Side-chain replacements in a minibinder against a Myxococcia peptidyl-prolyl cis-trans isomerase

The surface covered by the binder on this peptidyl-prolyl cis-trans isomerase from Myxococcia was broad and built mostly of strands and loops, with hydrophobic patches interspersed with charged side chains. The binder, 70 residues long, met it with two strands, three helices and their connecting loops. All structures and binding effects described here came from calculation rather than experiment.

Target sequence: MKIGPNSVVSLNYQLRLNDDNEIIDSSGDGSFTIMVGHGNIIPGLESQLLGLEGGASKDVTVQPKDGYGVRDKAKVIGMPRSQLPDDFVVEVGVPLELEDQKGHSFMVWVAGTEGDDVVLDGNHPLAGETLHFSVTIVTVRAASKEELAHGHVHGAGGHHH

Starting binder sequence: MLPIRIRRNERALASARRYMERHGGIGPRYVERIYRETKPPPYDAVIPVPEEAVPAVRRLLERLAEDAAQ

Each mutant was made from the current lead, initially the starting binder, and compared with it. Replaced residues always belong to the binder, and the partners they touched belong to the target.

The first mutant changed proline 50 to alanine and alanine 53 to leucine. Pro50, in a loop, had rested against the target's Pro80, Gln83 and Leu84, and Ala53, in the third helix, against Met79. Predicted binding was essentially unchanged, and the lead stood. Ala50 made a backbone hydrogen bond to Gln83 while Leu53 reached Pro80 and Gln83, perhaps offsetting the lost ring.

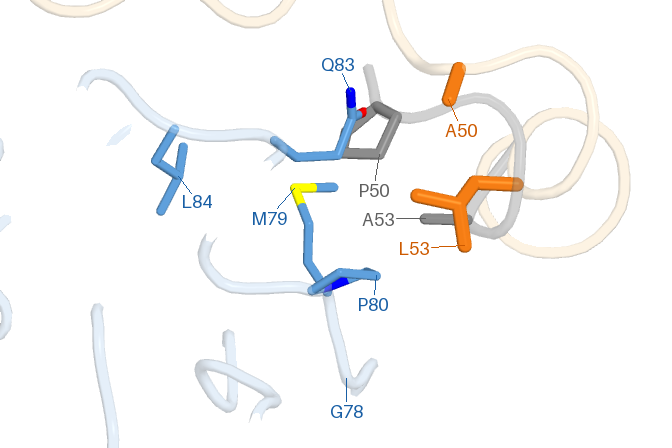
Proline 50 to alanine and alanine 53 to leucine near the target's Met79, Pro80 and Gln83, with old side chains gray, new ones orange and target residues blue. Dashes in these pictures mark polar contacts in a single prediction; the text counts only contacts that most of the models share.

In the first strand, arginine 8 to leucine replaced a residue with no stable target contact. The modelled interface improved, and this mutant became the current lead. Leu8 lay against Val94, and the backbone pairing of the binder's Arg5 moved from Glu97 to Glu99. A nonpolar side chain probably suited this hydrophobic patch better than a charged one.

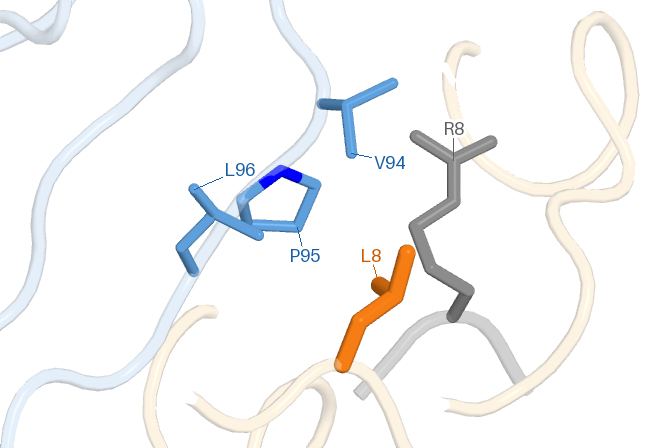
Arginine 8 to leucine beside the target's Val94, Pro95 and Leu96.

Leucine 8 to phenylalanine then enlarged the side chain touching Val94. The calculation showed no clear preference, so leucine stayed. Phe8 only grazed Pro95 and Leu96, suggesting that the extra bulk went unused.

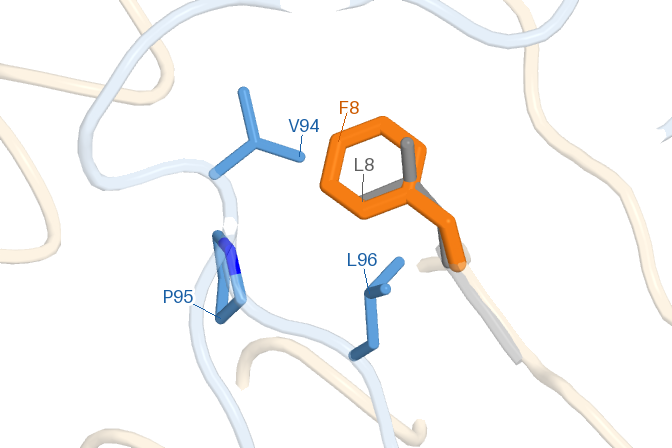
Leucine 8 to phenylalanine beside the target's Val94, Pro95 and Leu96.

Arginine 59 to methionine altered a third-helix residue that leaned on Ala74. Predicted binding held level, and the lead was retained. Met59 kept that contact, which apparently needed no charge.

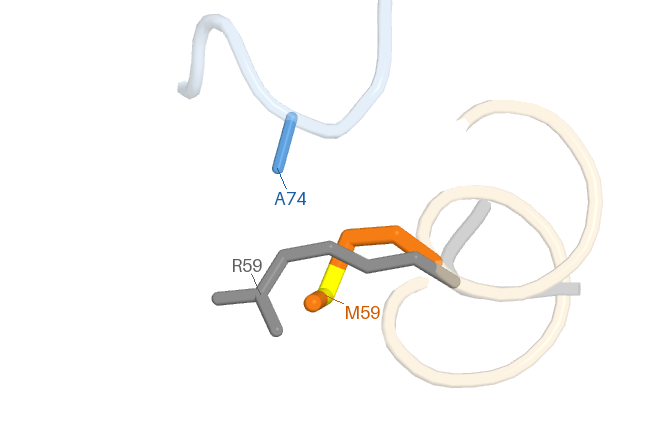
Arginine 59 to methionine next to the target's Ala74.

In the first helix, alanine 16 to glutamate replaced a methyl group touching Pro95 and Met107. The result was a predicted loss, and the mutant was set aside. Glu16 retained only Met107, and its carboxylate was probably costly to desolvate among nonpolar neighbours.

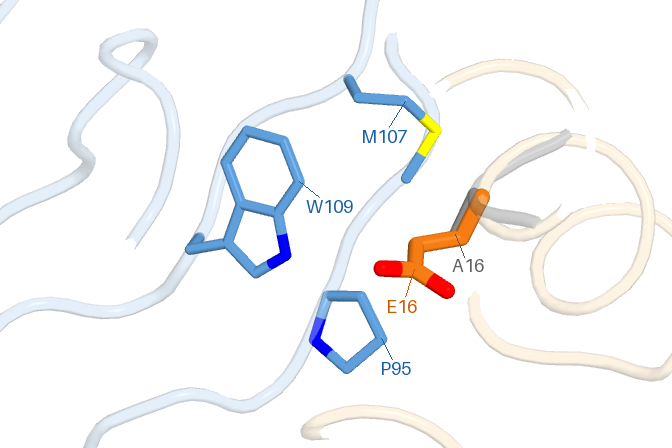
Alanine 16 to glutamate near the target's Pro95, Met107 and Trp109.

One turn along, tyrosine 19 to threonine exchanged a ring that lay against Met107, Trp109 and His124. By the model, this mutant was less likely to bind, and tyrosine was kept. Thr19 made no lasting contact, presumably being too short to span the patch.

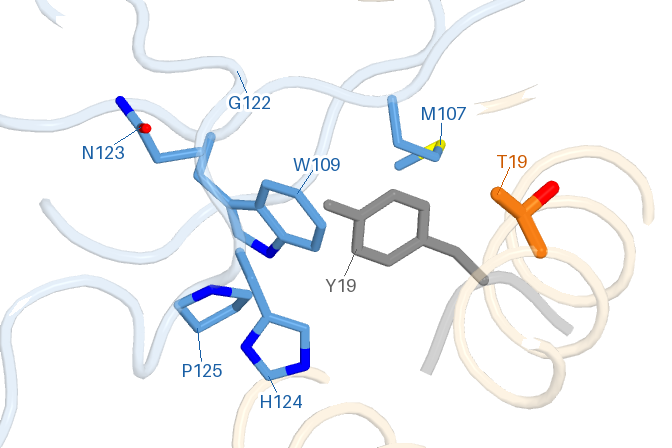
Tyrosine 19 to threonine facing the target's Met107, Trp109 and His124.

Tyrosine 43 to isoleucine was paired with alanine 53 to arginine. Tyr43, in the second strand, had touched Pro85, whereas Ala53 had no steady partner in this lead. The calculation favored the pair, and both were carried forward. Ile43 fitted against Pro85, Asp87 and Phe88. Arg53 lay along Pro80, hydrogen-bonded to the backbone of Gly78 and formed a salt bridge with Asp117. Either the nonpolar fit or the charge pairing could have accounted for the gain.

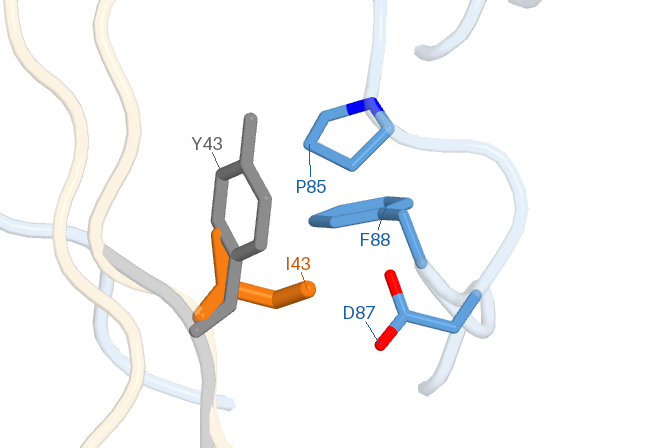
Tyrosine 43 to isoleucine beside the target's Pro85, Asp87 and Phe88.

The next mutant combined tyrosine 30 to tryptophan with valine 49 to alanine. Tyr30, in the second helix, had contacted Ile24 and Asp25, with a backbone hydrogen bond to the latter, and Val49, in the second strand, had touched Met79. The modelled interface deteriorated sharply, and neither was kept. Trp30 touched Ile24 and Leu126 but lost Asp25, and Ala49 fell out of contact. The bulkier ring, the space left at Met79, or both may have been responsible.

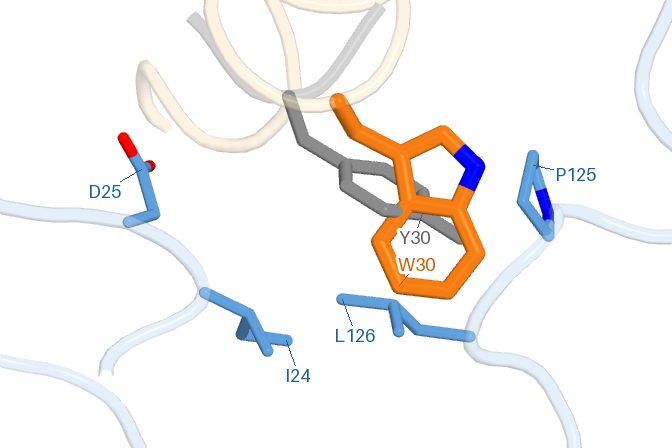
Tyrosine 30 to tryptophan among the target's Ile24, Asp25, Pro125 and Leu126.

Tyrosine 19 to arginine came with leucine 60 to histidine. Tyr19 had covered Met107, Trp109 and His124, and Leu60, in the third helix, had met Lys75 and Ile77. A large predicted loss left the lead in place. The model could not position this binder reliably, so no new contacts could be assigned. Both replacements put more polar groups at packing positions, a plausible cause, although their shares were not separated.

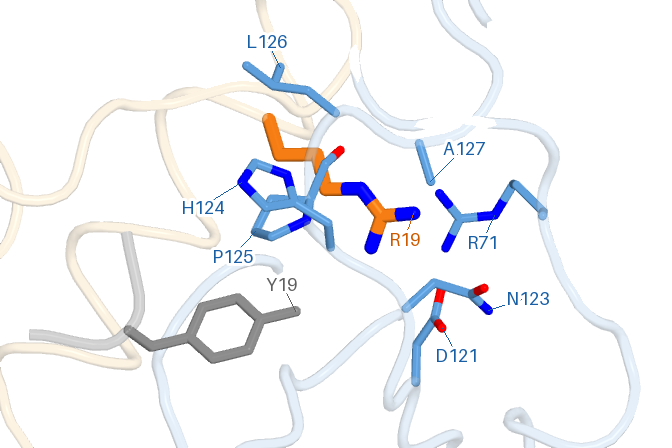
Tyrosine 19 to arginine, with the mutant laid onto the earlier design's pose, near the target's Asn123, His124 and Pro125.

Arginine 63 to leucine concerned a third-helix residue that formed a salt bridge with Asp72 and touched Ala74 and Lys75. The prediction scarcely moved, and arginine remained. Leu63 kept the packing without the bridge, implying that the charge pair contributed little.

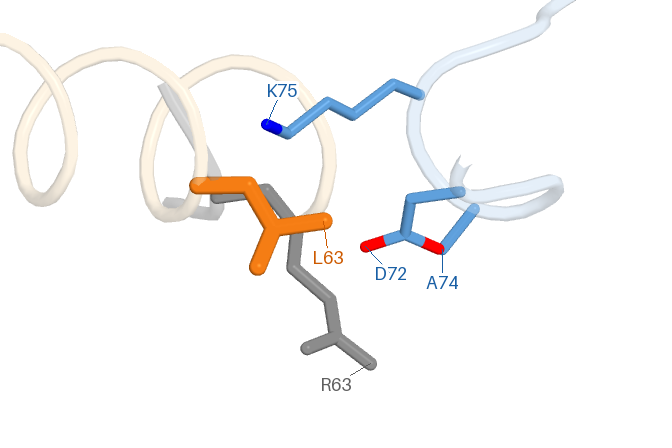
Arginine 63 to leucine near the target's Asp72, Ala74 and Lys75.

Methionine 20 to phenylalanine accompanied tyrosine 30 to arginine. Met20, in the first helix, had rested on His124 and Pro125, and Tyr30 on Ile24 and Asp25. The pair was neutral in the calculation and was not adopted. Phe20 added Trp109 to its partners, while Arg30 traded the tyrosine's packing for a hydrogen bond to the backbone of Ile24. Both may have been tolerated, or their effects may have cancelled.

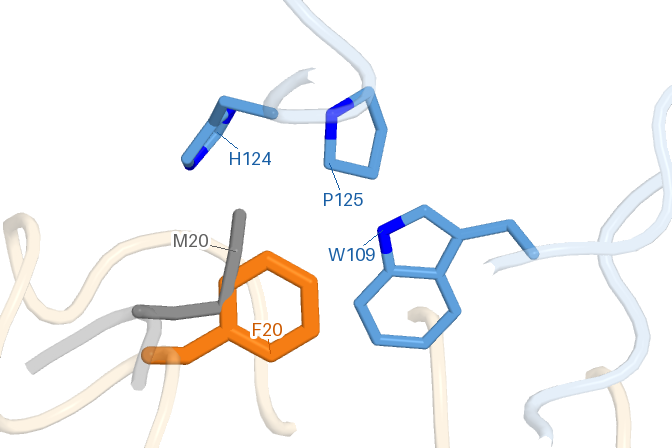
Methionine 20 to phenylalanine against the target's Trp109, His124 and Pro125.

Leucine 13 to methionine changed a first-helix residue that just brushed Pro95. Modelled binding stayed about the same, as did the lead. Met13 met Pro95 more fully, but apparently to little effect.

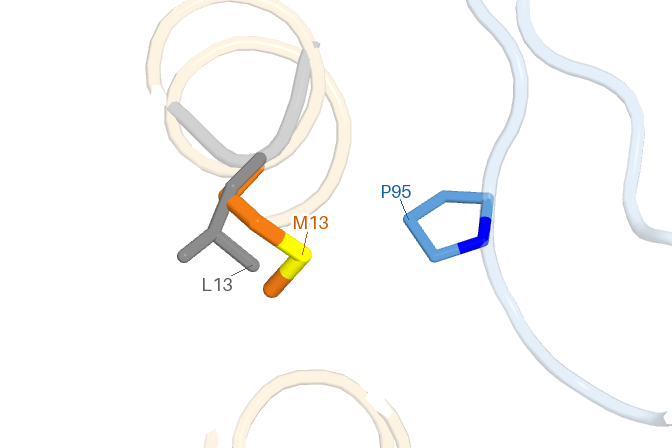
Leucine 13 to methionine next to the target's Pro95.

Leucine 8 to valine shortened a side chain that by now touched Phe88, Val94 and Leu96. There was no clear predicted change, and leucine was retained. Val8 reached only Leu96. With phenylalanine also tolerated, nonpolar character seemed to matter more here than size.

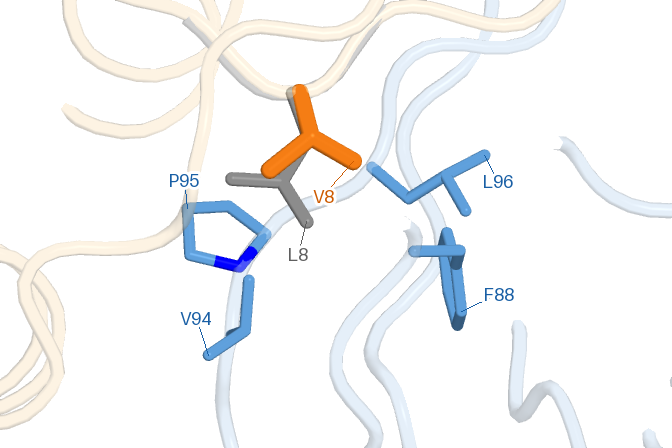
Leucine 8 to valine beside the target's Phe88, Val94 and Leu96.

Proline 28 to isoleucine was made together with leucine 61 to isoleucine. Pro28, in the second helix, had no regular partner, and Leu61, in the third, had touched Phe106. The combination was predicted to improve binding and became the current lead. Ile28 skimmed Asp25, Ile61 stayed on Phe106, and the binder's Tyr30 and Val31 gained Leu126 and Pro125, respectively. The second helix may have settled slightly, but the contacts did not reveal which replacement helped.

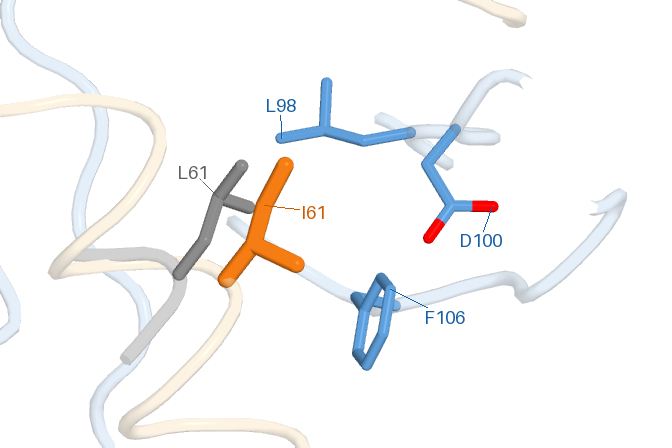
Leucine 61 to isoleucine near the target's Leu98, Asp100 and Phe106.

Isoleucine 28 to threonine revisited the marginal contact with Asp25. The calculation rated the two alike, so isoleucine stayed. Thr28 touched Asp25 just as lightly, suggesting that a hydrophobic side chain was unnecessary there.

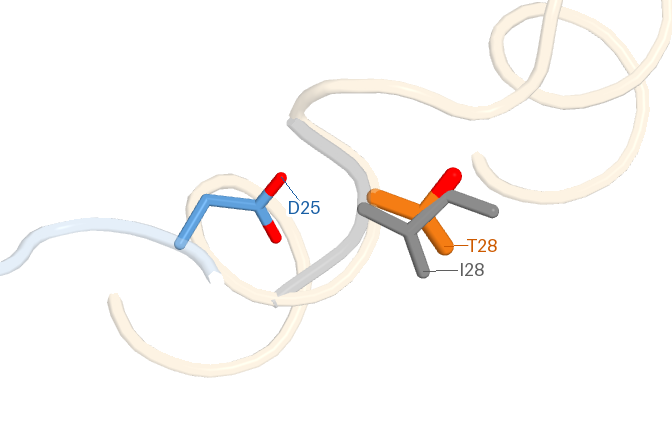
Isoleucine 28 to threonine next to the target's Asp25.

In the loop before the second helix, isoleucine 26 to methionine replaced a residue seated against Tyr13 and Phe133. This mutant was strongly disfavored by the calculation and was dropped. Met26 kept both partners and also reached Phe32, Ile41 and Leu45, so its own contacts did not explain the loss. The longer, more flexible chain may have displaced the binder, whose Val31 left Pro125.

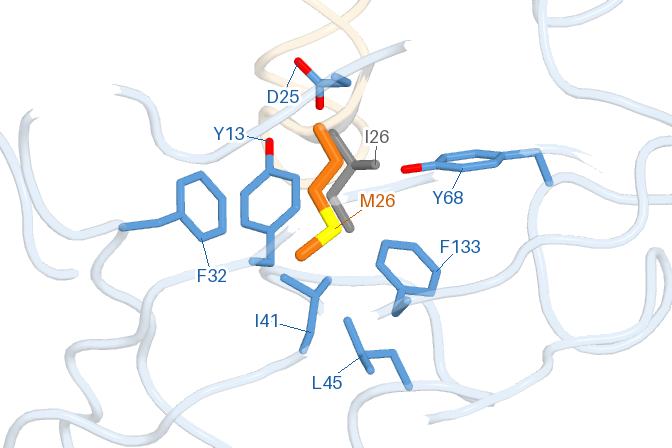
Isoleucine 26 to methionine among the target's Tyr13, Phe32, Ile41, Leu45 and Phe133.

Proline 3 to glutamine and aspartate 67 to tyrosine altered opposite ends of the binder. Pro3 had lain against Gln101, and Asp67 had formed a salt bridge with Lys75. Predicted binding was much as before, and the lead stood. Each new residue made only glancing contact with the same partner, so these peripheral interactions probably counted for little.

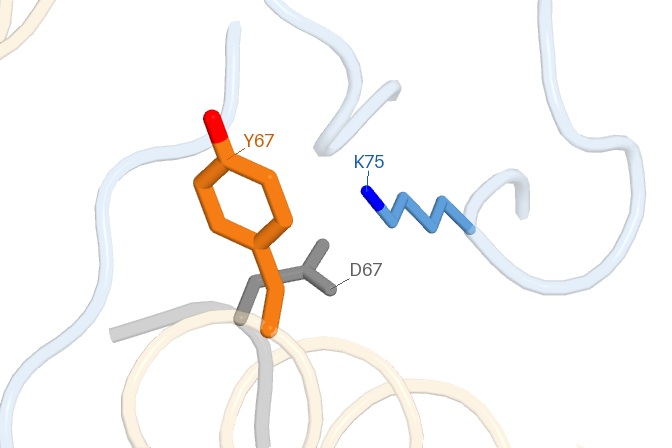
Aspartate 67 to tyrosine next to the target's Lys75.

The best design overall thus carried arginine 8 to leucine, proline 28 to isoleucine, tyrosine 43 to isoleucine, alanine 53 to arginine and leucine 61 to isoleucine. Its interface was modelled with confidence and represented a large predicted gain over the start.

Final binder sequence: MLPIRIRLNERALASARRYMERHGGIGIRYVERIYRETKPPPIDAVIPVPEERVPAVRRLIERLAEDAAQ

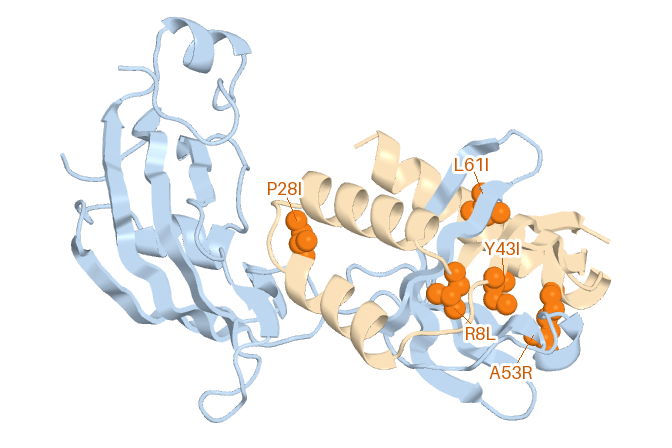
The whole final complex, with the target pale blue, the binder pale orange and side chains that differ from the start as orange spheres.

Taken together, the predictions favored a first strand paired with the target's backbone at Glu97 and Glu99, with a nonpolar residue at binder position 8 near Val94 and Leu96. They preferred alanine at 16 beside Pro95, tyrosine at 19 across Met107, Trp109 and His124, and isoleucine at 26 against Tyr13 and Phe133. Isoleucine at 43 beside Phe88 and arginine at 53 reaching Asp117 were supported only jointly, as were isoleucines at 28 and 61, although threonine served equally at 28. The binder's charges at 59, 63 and 67 appeared dispensable. The calculations argued against glutamate at 16, threonine at 19 and methionine at 26, and against combining tryptophan 30 with alanine 49, or arginine 19 with histidine 60. What they favored overall was well-fitted coverage of the hydrophobic patches, with charged groups kept off them.